# Tuning a helical minibinder against a barstar family protein

The starting design is an 81-residue minibinder with three helices, modelled against a barstar family protein. Every structure and binding effect described here comes from computation, not measurement.

Target sequence: MKRWHEVRNATPWTSGLLPGDLADVPHAAPAARMAESAAVHGWWSARLDLAGAADKAGFLAACGRDLALPDYYGANWDALWDCLTDETLLPPQRRRLIVVDRWRRFAERDPGDWSAGRNLLREAAGHWSGTTAALVVLIRI

Starting design: PSEEEIERELREIAEEIRELREALARIPSPEIKAIVLDGFIGEIAPVLDEAARRGIDSETFQSVVQAMDEIIQSVARALAQ

The binder's second helix runs across the site. Its Ile35 rests against target Trp13, Met34 and Trp43, while its Ile32 and Val36 cover target Ala23, Val25, Pro26 and Leu138. Binder Asp38 hydrogen bonds to target Ser37, and binder Glu43 and Asp49 form salt bridges with target Arg33 and Arg8, respectively. The third helix lies along the target's N-terminal stretch, including Trp4 and Val7, and the first touches target Pro26.

Substitutions always refer to the binder. Each variant is built from, and compared with, the best design so far, called the parent sequence.

Variant 1. Together, the I32V, I41V, E43N and A52E mutations boost predicted affinity for the target. All lie in helix 2. Where Ala52 had no steady contact, Glu52 hydrogen bonds to the backbone of target Trp4 and His5 and to the His5 side chain. Both valines make lighter contact than the isoleucines did, and Asn43 gives up the salt bridge to target Arg33. The new hydrogen bonds may outweigh those losses, but no substitution is tested separately. All four carry forward.

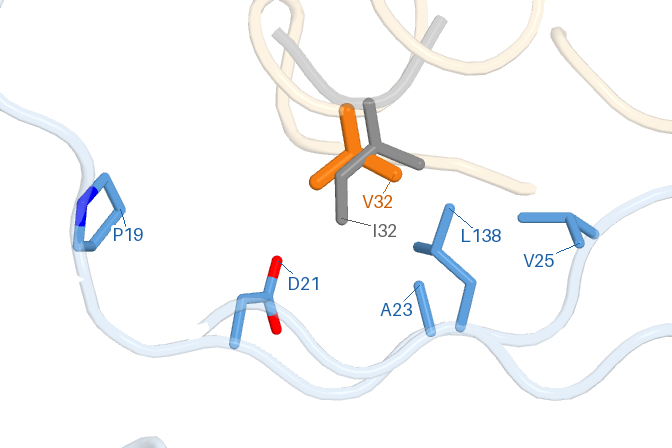
I32V near target Ala23, Val25 and Leu138, with the old side chain in gray, the new one in orange and target residues in blue. In every panel, a dashed line is a polar contact in that particular model; some don't hold up in repeat predictions, and the text doesn't count them.

Variant 2. Think of V36D as a downgrade to predicted binding. Val36, in helix 2, sits against target Val25 and Pro26, whereas aspartate finds no steady partner. Helix 1 also loses contacts with target Pro26 and Ala28. A charged group probably suits this nonpolar patch poorly, since it would have to shed water with nothing to pair with.

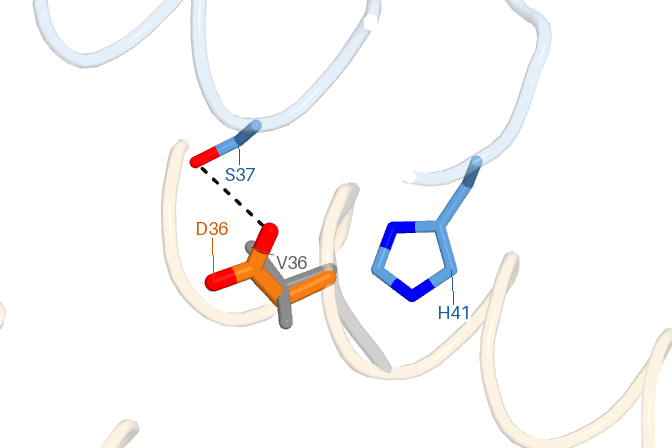
V36D with target Ser37 and His41, the old binder overlaid on the new pose.

Variant 3. In the G39E variant, the modelled bond with the target is far weaker than in the parent sequence. Gly39, midway along helix 2, just grazes target Arg33 and Met34. With glutamate there, the binder cannot be placed reliably, so there are no new contacts to interpret. Crowding is a plausible cause, because glycine lets helices approach unusually closely.

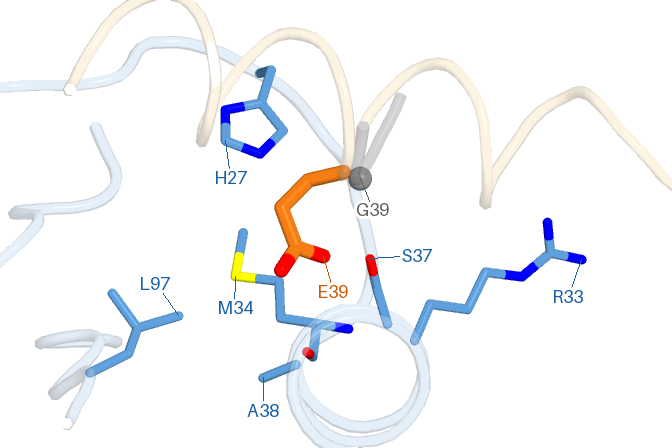
G39E with target Arg33, Met34, Ser37 and Ala38.

Variant 4. The E19S mutation is predicted to compromise affinity. Glu19, in helix 1, has no lasting contact with the target. Serine brushes target Pro26, and binder Val32 picks up target Val136. These small gains do not explain the decline.

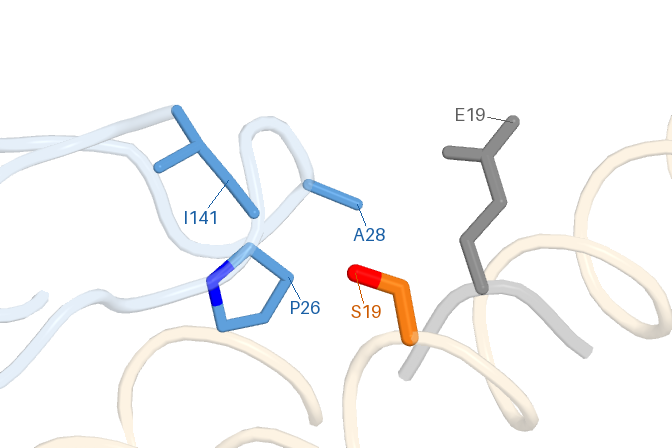
E19S near target Pro26, Ala28 and Ile141.

Variant 5. Think of I27K, A34S, D38L and A45Q together as a large downgrade to computed binding. Leu38 lies against target Thr11 and Trp13 but cannot keep aspartate's hydrogen bond to target Ser37. In the binder's loop, Lys27 loses a light touch on target Asp24 and Val25. Ser34 adds hydrogen bonds to the backbone of target Pro12 and Thr14, and Gln45 meets target Arg8. The lost hydrogen bond is a reasonable suspect, though the four effects cannot be separated.

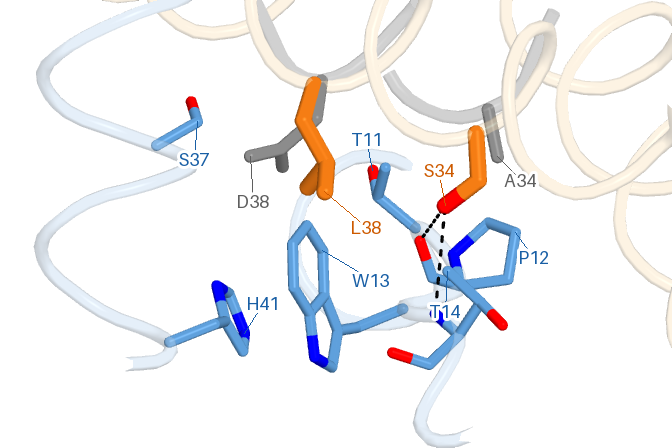
D38L and A34S with target Thr11, Pro12, Trp13, Thr14 and Ser37.

Variant 6. In the G39L variant, binding is expected to be weaker than in the parent sequence. Leucine makes fuller contact with target Met34 than glycine does, and binder Leu20 and Ile27 gain contacts too. A nonpolar side chain should suit methionine, so the likely problem is the room it takes between the helices.

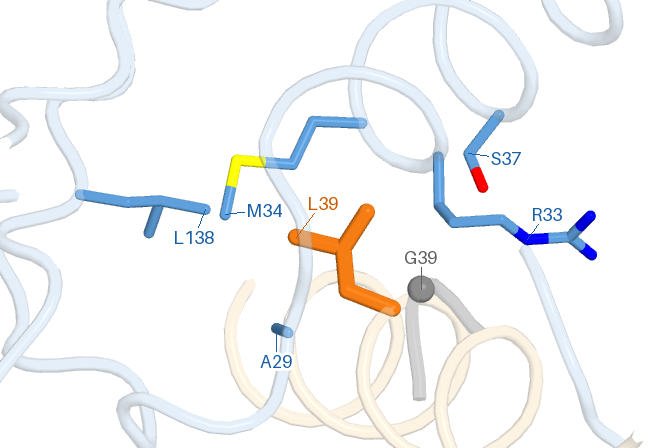
G39L among target Ala29, Arg33, Met34 and Ser37.

Variant 7. The I27T mutation greatly boosts predicted affinity. In the loop between helices 1 and 2, isoleucine skims target Asp24 and Val25, while threonine skims target Pro26. Binder Val32 settles against target Leu138, and some contacts with target Pro26 and Ala28 disappear. A smaller, more polar loop residue may let the binder seat differently, but the contacts hardly account for so large a gain. Thr27 joins the parent sequence.

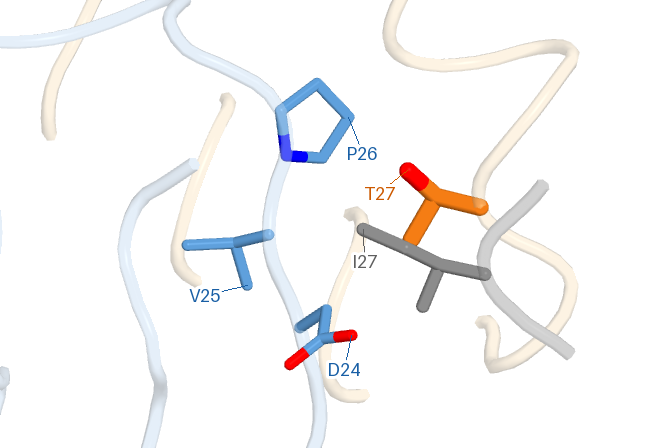
I27T beside target Asp24, Val25 and Pro26.

Variant 8. Think of G39A as a step down in predicted binding. Alanine keeps the backbone hydrogen bond that Gly39 now makes to target Ser37 and adds contact with target Arg33 and Met34. Even one methyl group is disfavored. Taken with glutamate and leucine, this suggests that close approach matters more here than added side-chain contact.

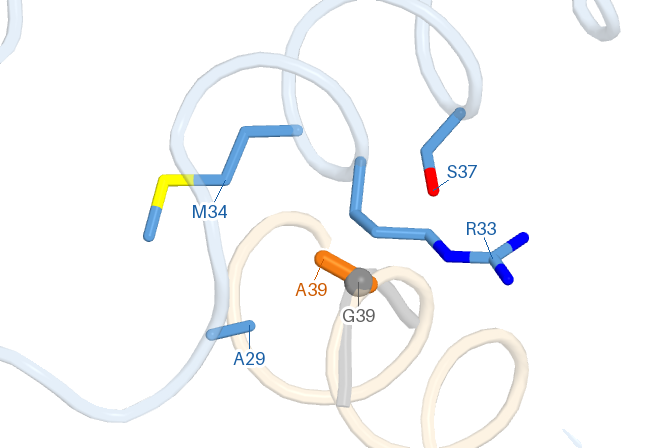
G39A facing target Ala29, Arg33, Met34 and Ser37.

Variant 9. With P28K, A34Q and G39A, the modelled bond with the target is weaker than in the parent sequence. Loop residue Lys28 only grazes target Asp21, Gln34 stays lightly engaged, and Ala39 presses on target Ala29, Arg33 and Met34. Binder Asp38 loses contact with target Thr11 and Trp13. G39A is unfavorable alone and probably contributes here.

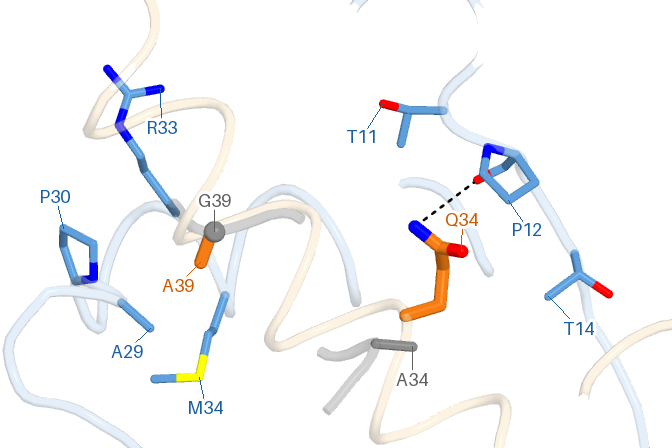
G39A and A34Q with target Thr11, Pro12, Ala29, Arg33 and Met34.

Variant 10. The E31Q, A34Q and N43E mutations severely compromise predicted affinity. Along helix 2, Glu43 restores the salt bridge to target Arg33, and Gln34 hydrogen bonds to the backbone of target Pro12. However, Gln31 loses target Thr14, binder Val32 leaves target Leu138, and binder Asp38 leaves target Thr11 and Trp13. The new polar pairings apparently fail to make up for the disturbed packing.

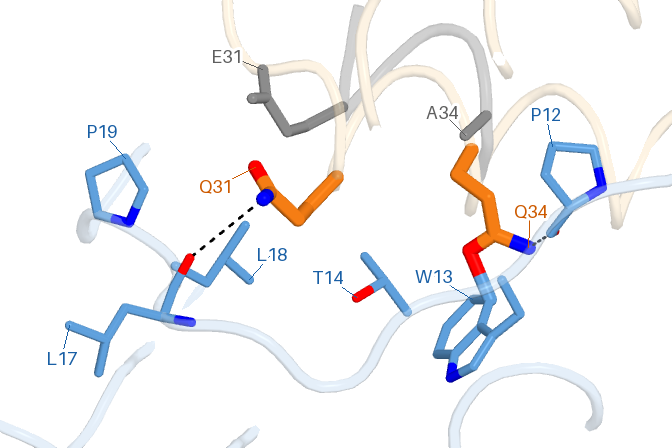
E31Q and A34Q near target Pro12, Trp13, Thr14 and Leu18.

Variant 11. Think of P28K as a neutral substitution for predicted binding. Neither proline nor lysine holds a steady target contact at this loop position, which may be why such different side chains fare about equally. The parent sequence keeps Pro28.

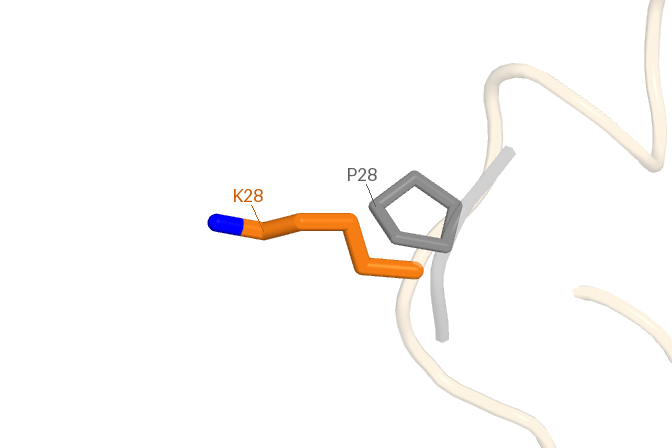
P28K, with no target residue close enough to draw.

Variant 12. In the A34Q variant, computed binding is weaker than in the parent sequence. Ala34 lightly touches the target loop from Pro12 to Thr14. The longer glutamine leans on target Trp13, and binder Glu31 moves onto that same residue, leaving target Thr14 and Leu18. Binder Asp38 also loses target Thr11. In this setting, the added contact seems to cost more among its neighbors than it returns.

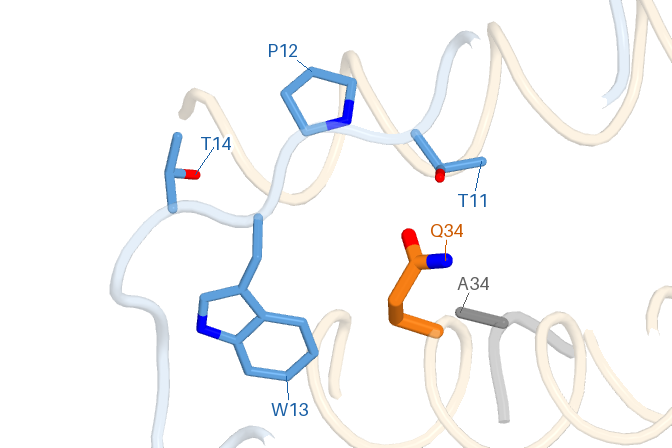
A34Q beside target Thr11, Pro12, Trp13 and Thr14.

Variant 13. The M68W mutation sharply reduces predicted affinity. In helix 3, tryptophan keeps methionine's contact with target Trp4, reaches target Val7 and hydrogen bonds to its backbone. Yet binder Ile72 loses that valine, and contacts with target Trp13 and Arg33 rearrange or vanish along helix 2. The bulky ring may gain its local fit by levering other parts of the binder out of place.

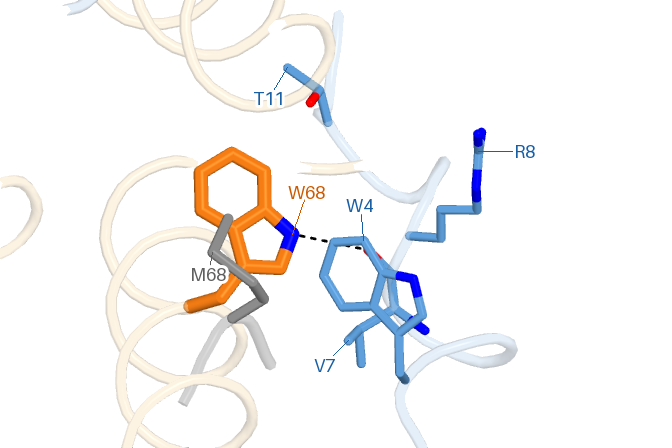
M68W with target Trp4, Val7, Arg8 and Thr11.

Variant 14. Think of G42D as a major downgrade to modelled binding. Gly42, one helical turn beyond binder Gly39, sits lightly against target Arg33. Aspartate forms a salt bridge with that arginine but also comes close to the negative charge of target Glu36. Repulsion, crowding or both could outweigh the new pairing.

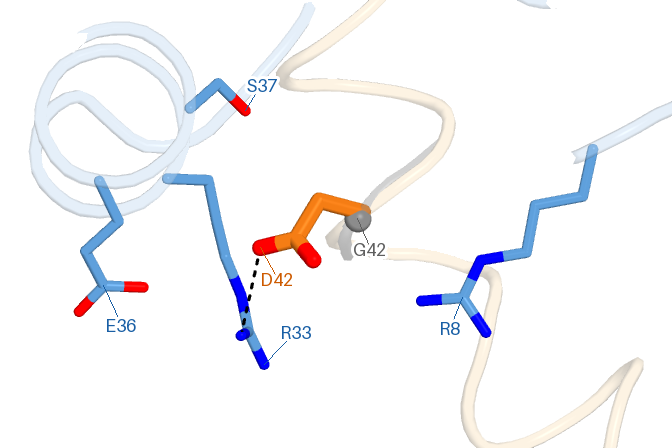
G42D near target Arg8, Arg33, Glu36 and Ser37.

Variant 15. In the I72W variant, the predicted bond with the target is much weaker than in the parent sequence. Ile72, in helix 3, fits against target Val7, Ala10 and Thr11. Tryptophan trades target Val7 for Pro12, while binder Glu31 and Asp38 lose contacts along the same target loop. As at binder position 68, the ring may simply be too large.

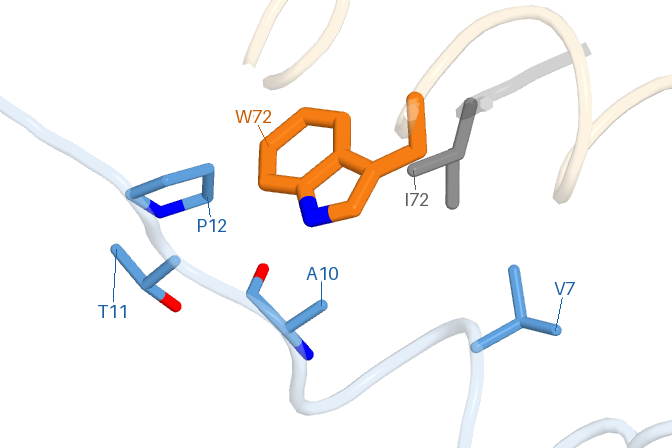
I72W with target Val7, Ala10, Thr11 and Pro12.

Variant 16. The P28K, A34Q and I71T mutations are expected to compromise affinity. Position 71, in helix 3, makes no steady contact before or after, and Lys28 only brushes target Asp21. Gln34 again rests on target Trp13 as binder Glu31 and Asp38 lose loop contacts. The resemblance to A34Q alone suggests that glutamine is behind much of the decline.

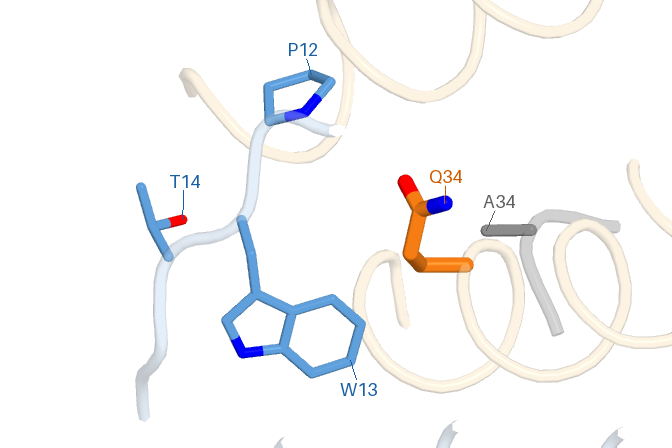
A34Q next to target Pro12, Trp13 and Thr14.

Variant 17. Think of T27I, A34Q and D69I together as an upgrade to predicted binding. In helix 3, Ile69 drops aspartate's salt bridge to target Lys2 but still contacts target Lys2 and Val7, whose hydrocarbon portions suit it. Ile27 skims target Ala23 and Val25 instead of Pro26. The pose shifts, with binder Gln34 and Glu31 meeting target Trp13 as binder Ile35 leaves it. Earlier results argue against both T27I and A34Q, so D69I is tempting to credit, but it is never tested alone and the three may depend on one another. All carry forward.

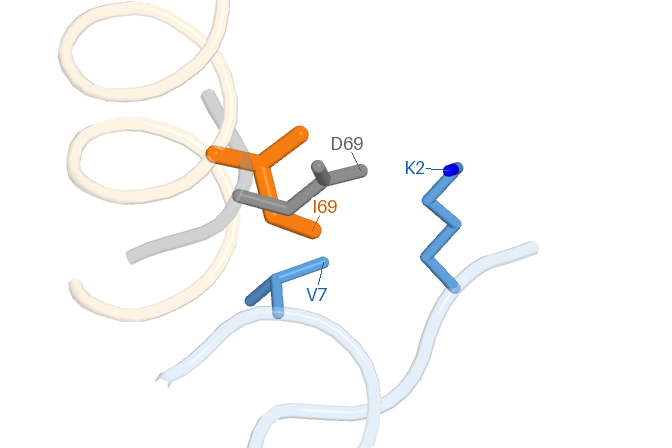
D69I beside target Lys2 and Val7.

Variant 18. With Q34L, N43E, L48F and Q73Y, modelled binding is far weaker than in the parent sequence. Leu34 and Phe48 retain contact with target Trp13 and Trp4, respectively, and Tyr73 reaches target Val7. Glu43 exchanges asparagine's hydrogen bond to the backbone of target Ala28 for a salt bridge with target Arg33. Elsewhere, binder Glu52 loses contacts with target His5, and binder Val32 leaves target Leu138. Those losses may matter, but no single substitution can be blamed.

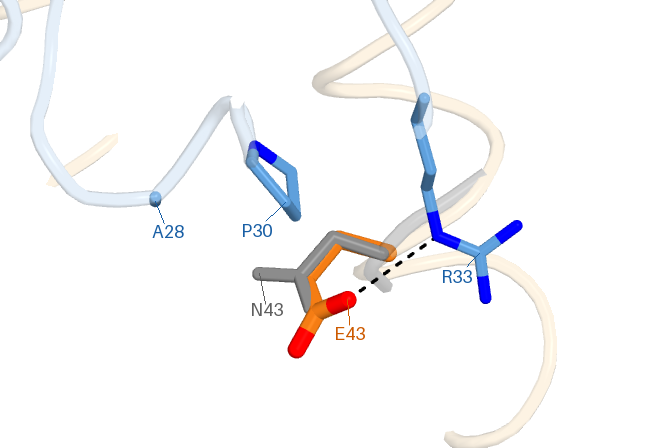
N43E with target Ala28, Pro30 and Arg33.

The best design overall is variant 17, which is predicted to bind far better than the start, with a confidently modelled interface. It carries I32V, A34Q, I41V, E43N, A52E and D69I, and position 27 is back to its original isoleucine.

Final design: PSEEEIERELREIAEEIRELREALARIPSPEVKQIVLDGFVGNIAPVLDEAERRGIDSETFQSVVQAMIEIIQSVARALAQ

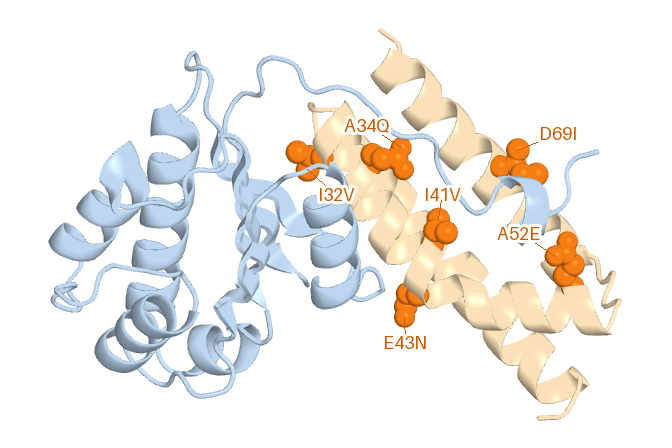
The whole final complex, with the target in pale blue, the binder in pale orange and side chains that differ from the start as orange spheres.

So what does this target want? The predictions favor a binder whose second helix lies close against it, with glycine at 39 and 42 beside the target helix bearing Arg33. Moderately sized nonpolar side chains supply the packing: binder Val32 on target Val136 and Leu138, binder Ile35 and Val36 around target Met34, and binder Val41, Leu48, Val65, Ile69 and Ile72 over target Trp4 and Val7.

The favored design adds polar side chains with specific partners. Binder Glu31 pairs with target Trp13, Ser15 and Arg95, Asp38 with target Ser37, Asn43 with the backbone of target Ala28, Asp49 with target Trp4 and Arg8, and Glu52 with target Arg3, Trp4 and His5. Their individual contributions remain untested, and the best choices at binder positions 27 and 34 appear to depend on the accompanying substitutions.

The predictions disfavor every replacement tried for binder Gly39, aspartate at 36 or 42, and tryptophan at 68 or 72. They also give no reason to chase a salt bridge with target Arg33, since every variant that introduces one is predicted to bind far more weakly. A new contact seems to help only when the rest of the interface can accommodate it.